# Nanobody substitutions at the surface of a staphylococcal UPF0358 protein

The target was UPF0358 protein DOS76_00235 from Staphylococcus.

Target sequence: MSTKSNFESVAYDQLHKDADRILQLIKVQIDNLTLPQCALYEEVLDTQMYGLQKEVDFAVNIGLVNSEDGKQLMLSLEKELSKLHEANTNVSK

Starting nanobody, numbered sequentially along the chain: QVQLVESGGGLVQAGGSLRLSCAASGSAFRLNEMGWYRQAPGKQRELVAAINIFDSTDYADSVKGRFTLSRDNAKNTVYLQMNSLKPEDTAVYYCNVKRSPRYWGQGTQVTVSS

The predicted pose of the binder on its target:
């Protein structure tokens, strides 16, 4: 698979897979809000989100992924992360 | 750069079923929310069902329990299974990719006779 079209498909699939991994981390944290390691887990999630943003930026910059598609991927995950932050706030009260 | 092809519409009697398909070309399918909208004559276009990239679905209250939206990432296709159809479901159904700019298919007519 050496054509640009093949690399584009692989890049899209890889970004989706990496986003799925982060979603799993978010879901685990939502399921375990009362555990004493919430602050460490948030740092892990922030690092994962940053890494994915850099993957998206790279893929867009080299022309493998459309910039609007990359934006929508990150927005979809940020929505899920906002659910975690909302759930955290409710537990802290 | 996104091509959407709707199919599966037609004429069906009340209580019947139809399955709509929307095939997306290109890679945009994988990273974007997909949806179905409908527009009946003289009415505004309304959301029927949406599915995000993580397979989470949302349905209009008027179709909950009767319509099921699914996606097949291998075929870049979403399916809307419509059961227990009513004359009120008569409309042109449009597939949509939620991105900027918004892109729509050509629509497929669903007509439910009483």
């Amino acid at each position: 698979m050496s054509t640009k079209s093949n690399f584009e498909s692989v890049a899209y699939d890889q970004l989706h897979k990496d986003a799925d991994r982060i979603l799993q981390l978010i879901k685990v944290q939502i399921d375990n809000l009362t555990l004493p390691q919430c602050a460490l887990y948030e740092e892990v999630l922030d690092t994962q989100m940053y890494g994915l943003q850099k993957e998206v930026d790279f893929a867009v910059n080299i022309g493998l992924v459309n910039s609007e598609d990359g934006k929508q991927l990150m927005l979809s995950l940020e929505k899920e992360l906002s659910k975690l932050h909302e759930a955290n706030t409710n537990v802290s009260k | 750069q996104v091509q959407l092809v709707e199919s599966g519409g037609g004429l069906v009697q009340a209580g019947g079923s139809l399955r709509l398909s929307c095939a997306a070309s290109g890679s945009a399918f994988r990273l974007n929310e997909m949806g179905w909208y409908r527009q009946a004559p003289g009415k505004q276009r309304e959301l029927v069902a949406a599915i995000n990239i993580f397979d989470s679905t949302d349905y209009a209250d008027s179709v909950k329990g009767r319509f099921t939206l699914s996606r097949d990432n291998a075929k870049n296709t979403v399916y809307l299974q419509m059961n227990s159809l009513k004359p009120e479901d008569t409309a042109v159904y449009y597939c949509n990719v939620k991105r900027s700019p918004r892109y729509w298919g050509q629509g497929t007519q669903v007509t439910v006779s009483s």

Every structure and binding effect described here is a computational prediction, not a measurement.

## CDR1 and CDR2 against the target helices

The first mutant changed binder Leu31 to Ile, and predicted binding fell sharply relative to the reference (the best design so far, here the starting one). Leu31, in CDR1, had nestled among target Tyr12, His16, Asp69 and Leu73, whereas the mutant could not be placed with confidence. Isoleucine is equally hydrophobic but branches closer to the backbone, so shape probably mattered.

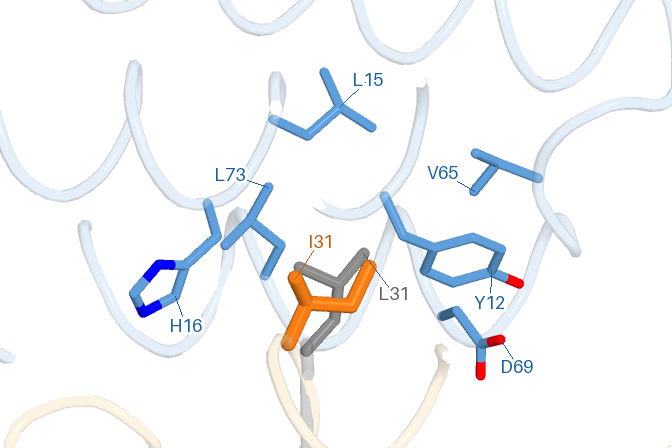
Leu31 to Ile near target Tyr12, His16, Asp69 and Leu73, with the old side chain gray, the new one orange and target residues blue. Throughout, dashed lines are the polar contacts of just the one model drawn; the discussion ignores those that don't recur across predictions.

With Arg30 to Asn in CDR1, computed affinity dropped far below that of the reference. The arginine had formed a salt bridge with target Asp13 and both hydrogen-bonded to and rested against His16. No reliable pose emerged for the mutant, whose short, neutral asparagine could not supply that salt bridge.

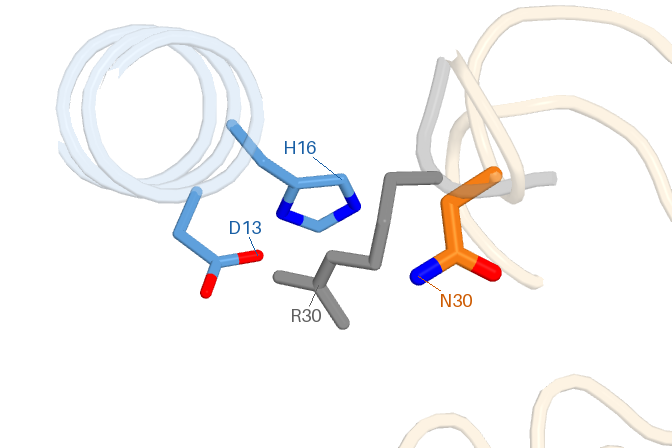
Arg30 to Asn, overlaid on the reference pose, with target Asp13 and His16.

Introducing Phe54 to Leu in CDR2 greatly loosened the predicted grip on the target. The ring had covered target Ala19, Leu23, Ser76, Leu77 and Glu80, a patch spanning two helices. The mutant's placement was uncertain, suggesting that leucine was too small or the wrong shape to cover it.

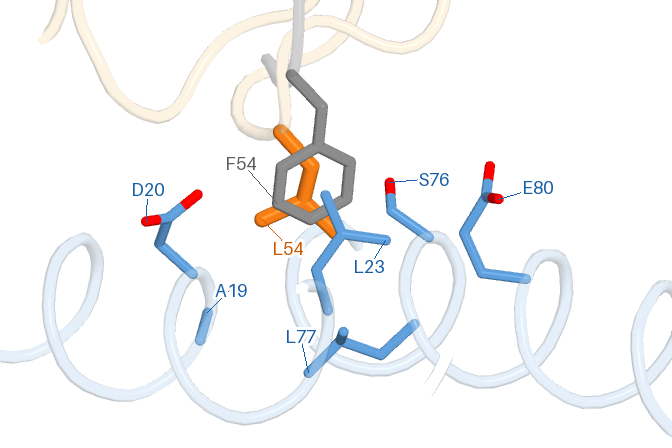
Phe54 to Leu among target Ala19, Leu23, Ser76, Leu77 and Glu80.

The mutant Asn52 to Gln, also in CDR2, had much diminished modelled binding. Asn52 had only grazed target Glu80, yet adding one methylene left no trustworthy pose. So faint a contact did not explain the loss.

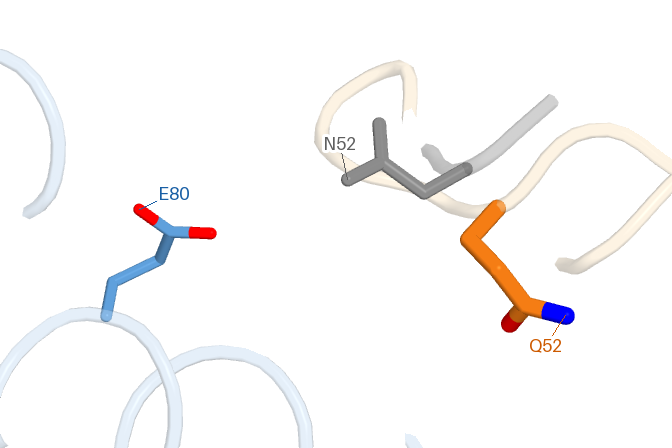
Asn52 to Gln beside target Glu80.

For Ile53 to Tyr, predicted affinity decreased steeply against the reference. This CDR2 isoleucine had leaned on target His16 and made a backbone hydrogen bond to it. The mutant lacked a dependable pose, perhaps because the larger ring crowded that close approach.

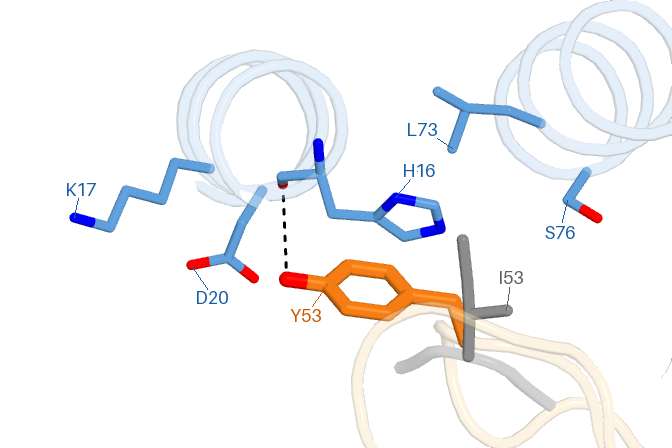
Ile53 to Tyr near target His16, Asp20, Leu73 and Ser76.

## CDR2, CDR3 and their neighbours

Grafting Ile53 to Pro, Lys98 to Arg and Arg99 to Trp together onto the reference improved its predicted grip. Pro53 kept the backbone hydrogen bond to target His16 and now rested on Ser76. In CDR3, Lys98 had sat near the like charge of target Lys79, while Arg98 made no lasting contact. Arg99 had hydrogen-bonded to target Asn66, lain against Glu68 and paired with Asp69, whereas Trp99 merely brushed Gln72.

Elsewhere, binder Arg102 took over the salt bridge to Asp69, and binder Ser56 gained a hydrogen bond to Glu80. Relief of charge repulsion or a stiffer CDR2 may have helped, but no substitution could be credited alone. All three were carried into the new reference.

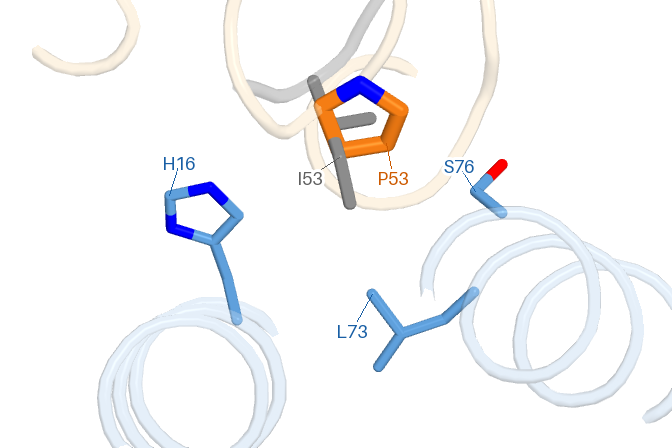
Ile53 to Pro with target His16, Leu73 and Ser76.

In the mutant Leu31 to Asn, computed binding was greatly diminished. Leu31 had combined its packing with a modelled backbone-to-backbone hydrogen bond to target Leu73. Asn31 still touched Tyr12 and Leu73 and hydrogen-bonded to the Tyr12 backbone, while binder Ser27 gained contact with target Ser9. The Leu73 bond and the packing on His16 and Asp69 were lost, however, and a polar amide was probably a poor filling for this largely nonpolar site.

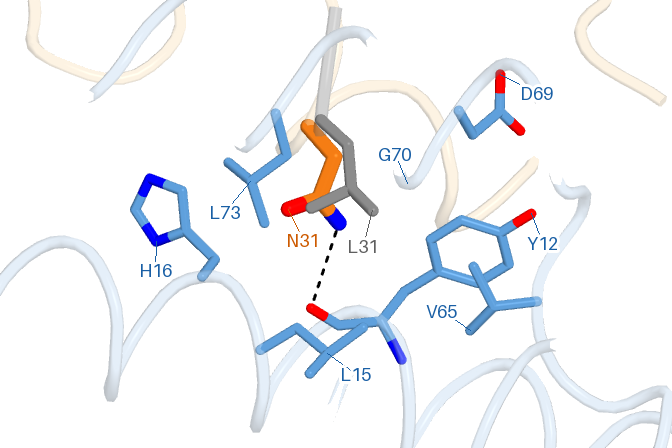
Leu31 to Asn among target Tyr12, Leu15, His16, Asp69 and Leu73.

Combining Asn52 to Asp, Arg98 to Gly and Pro101 to Asp put predicted affinity far below the reference, with no convincing pose. By now Asn52 hydrogen-bonded to target Glu80, which an aspartate would tend to repel. Neither CDR3 residue had held a steady contact, but replacing them could have changed the loop's shape, so the cause remained open.

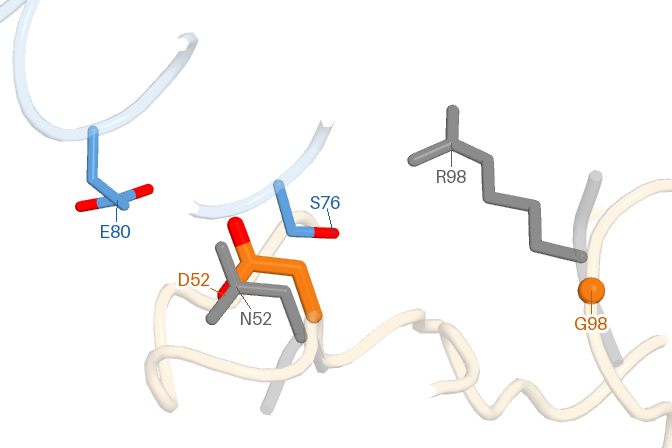
Asn52 to Asp and Arg98 to Gly, overlaid on the reference pose, with target Ser76 and Glu80.

Placing Ser56 to Lys in CDR2 loosened the modelled grip considerably. Serine had hydrogen-bonded to target Glu80, and although lysine might seem a natural partner for that acid, the mutant had no well-defined pose. Its length, or the nearby positive charge of target Lys83, may have worked against it.

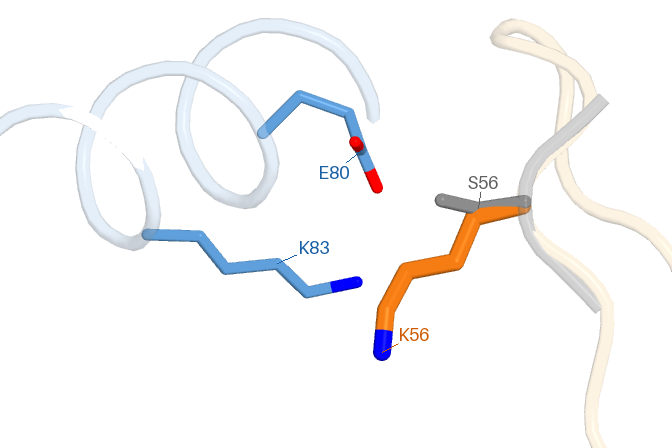
Ser56 to Lys, overlaid on the reference pose, with target Glu80 and Lys83.

## Around Tyr12 and Glu68

The mutant Ser27 to Gly showed enhanced predicted binding. This CDR1 serine had lain against target Tyr12, which glycine only skimmed. Reduced contact did not itself explain the gain, though glycine's backbone freedom may have let the loop settle more comfortably. Gly27 was kept in the reference.

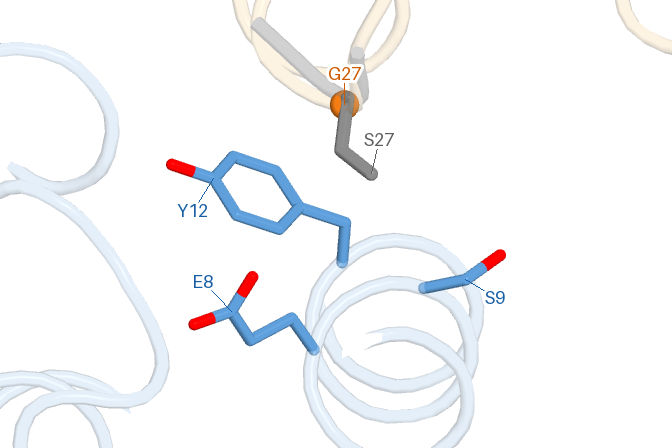
Ser27 to Gly near target Glu8, Ser9 and Tyr12.

With Ala28 to Trp, Leu31 to His and Phe54 to Tyr, computed affinity decreased greatly. Ala28 had lightly touched target Tyr12 and Asp69, while Leu31 and Phe54 filled their sites, now also reaching Leu15 and Asp20 respectively. The mutant could not be positioned reliably. Added bulk at 28 or added polarity at either packing site could have been responsible.

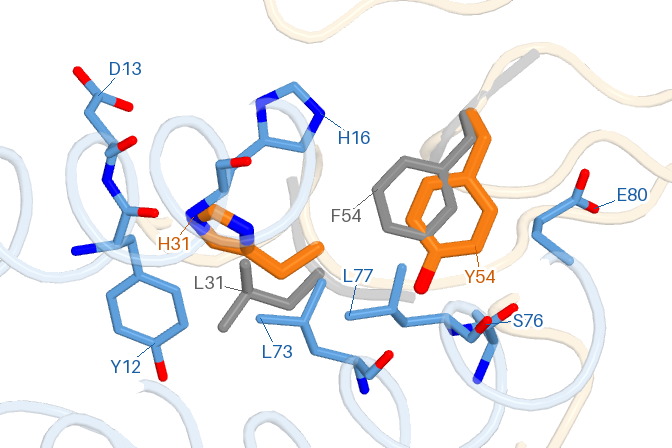
Phe54 to Tyr and Leu31 to His, overlaid on the reference pose, with target Tyr12, His16, Leu73, Leu77 and Glu80.

Grafting on Leu31 to Asp, Ser56 to Gly and Ser100 to Asn severely weakened the predicted grip and left the pose unresolved. The substitutions put a charge in leucine's place near target Asp69, removed the hydroxyl that bonded to Glu80, and altered a CDR3 serine resting on Glu68. Each was a plausible liability.

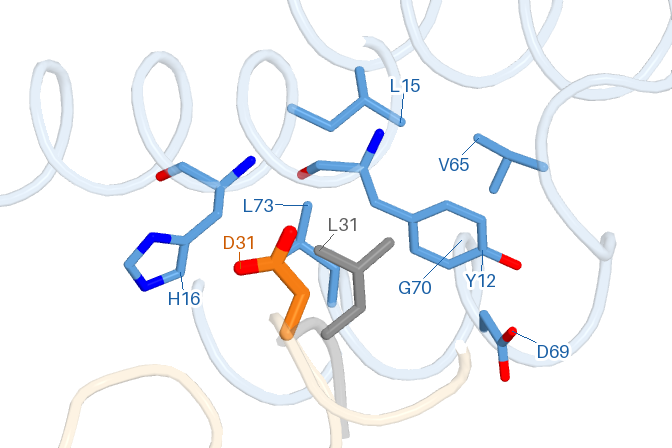
Leu31 to Asp, overlaid on the reference pose, with target Tyr12, Leu15, Asp69 and Leu73.

The mutant carrying Ser100 to Asn alone also had much diminished modelled binding. Unlike serine, which lay against target Glu68, asparagine made no persistent contact, and binder Arg102 lost its salt bridge to Asp69. The larger side chain may have shifted CDR3, disturbing a contact two residues away.

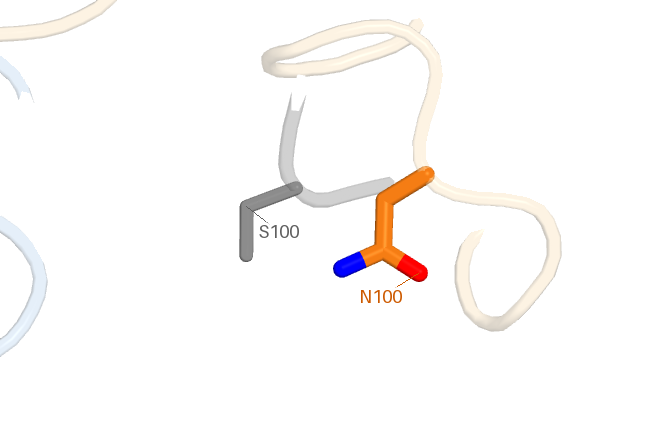
Ser100 to Asn, with the reference binder overlaid on the mutant's pose and no target residue near enough to draw.

## The Leu23 patch and the CDR1 loop

For Phe54 to Ile, predicted affinity fell far short of the reference. The binder adopted a different pose, in which Ile54 touched target Leu23 and Lys27 and gave up the ring's contacts with Ala19, Asp20, Ser76, Leu77 and Glu80. As with leucine, hydrophobicity alone seemed insufficient here.

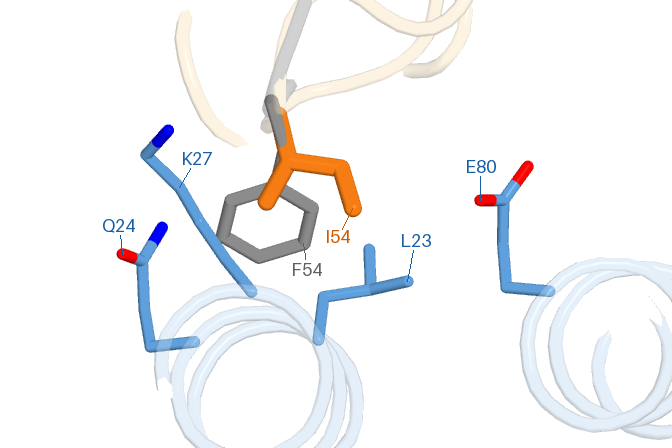
Phe54 to Ile, with the reference binder overlaid on the mutant's pose, near target Leu23, Gln24, Lys27 and Glu80.

Introducing Gly27 to Leu, Phe54 to Tyr and Ser56 to Tyr greatly loosened the computed grip, and no credible pose remained. The mutant added bulk where glycine had skimmed target Tyr12, a hydroxyl to the ring on the Leu23 patch, and a large ring where serine had bonded to Glu80. Their effects could not be separated.

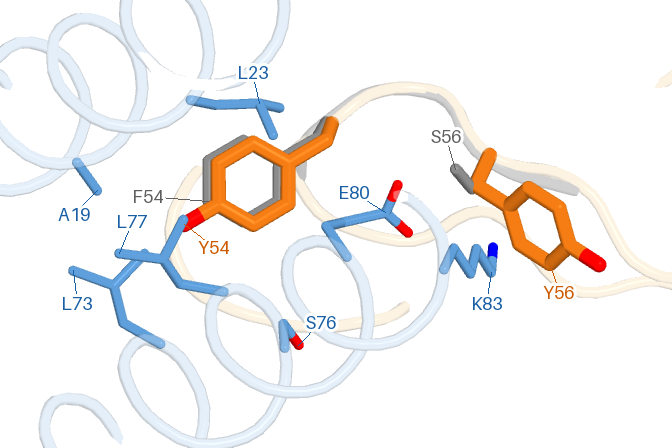
Phe54 to Tyr and Ser56 to Tyr, overlaid on the reference pose, with target Leu23, Leu77, Glu80 and Lys83.

The mutant with Gly27 to Glu, Arg30 to Lys and Phe54 to Tyr showed heavily diminished predicted binding and an uncertain placement. Lysine kept the charge that had paired with target Asp13, but not arginine's reach or geometry. The acid near Tyr12 or the hydroxyl on the Leu23 patch could equally have contributed. Tyr54 was never tested alone, so its own effect stayed unknown.

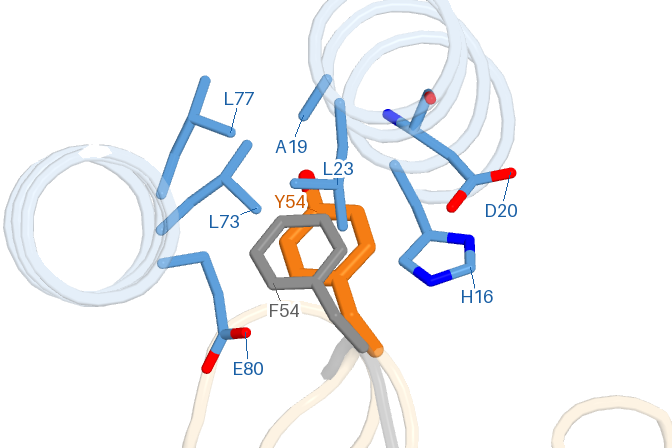
Phe54 to Tyr, overlaid on the reference pose, with target Ala19, Asp20, Leu23, Leu77 and Glu80.

With Asn32 to Gln in CDR1, modelled affinity decreased sharply. Glutamine preserved both the hydrogen bond to target Asp69 and the packing on Gln72. However, binder Leu31 lost its backbone bond to Leu73, and binder Ser100 left Glu68. The longer side chain apparently kept its own partners by displacing its neighbours.

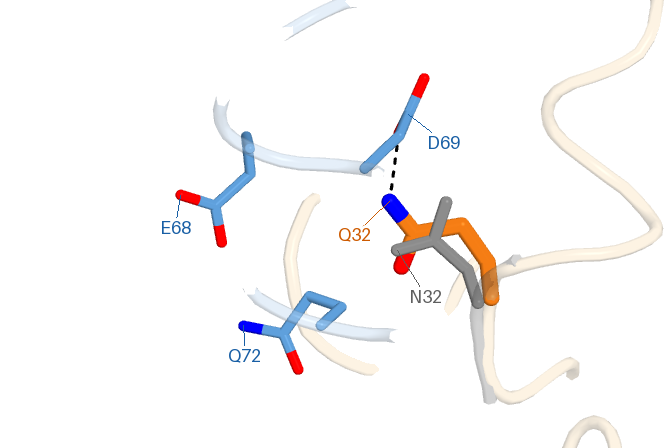
Asn32 to Gln with target Glu68, Asp69 and Gln72.

Grafting Gly27 to Asp onto the reference made its predicted grip much looser. Glycine had scarcely met target Tyr12, and the mutant gave no secure pose. Aspartate may have restricted the loop or been repelled by nearby target Glu8.

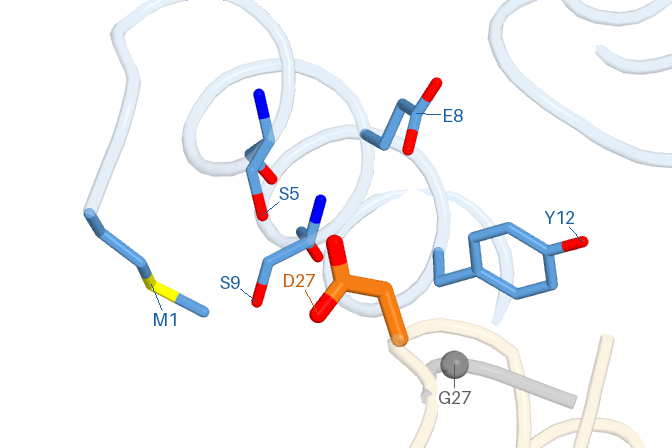
Gly27 to Asp, overlaid on the reference pose, with target Glu8, Ser9 and Tyr12.

## The whole interface

The best design carried Ser27 to Gly, Ile53 to Pro, Lys98 to Arg and Arg99 to Trp. It was predicted to bind far better than the starting nanobody, although its interface was modelled with only moderate confidence.

Final sequence: QVQLVESGGGLVQAGGSLRLSCAASGGAFRLNEMGWYRQAPGKQRELVAAINPFDSTDYADSVKGRFTLSRDNAKNTVYLQMNSLKPEDTAVYYCNVRWSPRYWGQGTQVTVSS

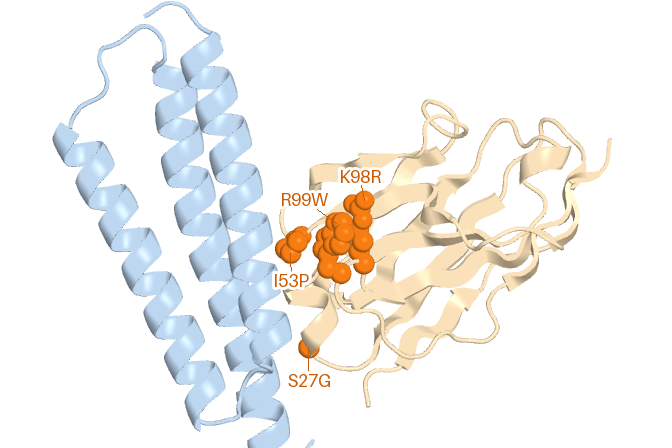
The final complex, with the target pale blue, the binder pale orange and side chains that differ from the start as orange spheres.

The predictions favored two hydrophobic anchors of specific shape on the binder: Leu31 among target Tyr12, Leu15, His16, Asp69 and Leu73, and the Phe54 ring across Ala19, Asp20, Leu23, Ser76, Leu77 and Glu80.

Around these, they favored partners for the target's acids. Binder Arg30 paired with Asp13, Asn32 and Arg102 engaged Asp69, Asn52 and Ser56 hydrogen-bonded to Glu80, and Ser100 rested on Glu68. Glycine was preferred at binder position 27. Pro53, against target His16 and Ser76, and Trp99, against Gln72, were supported only as a set with Arg98.

The predictions argued against Ile or Asn at binder position 31, smaller aliphatic residues at 54, a short neutral residue at 30, an acid at 27 and a bulky ring at 53. They also disfavored lengthening the small polar side chains at 32, 52, 56 and 100, even when the replacement looked chemically conservative.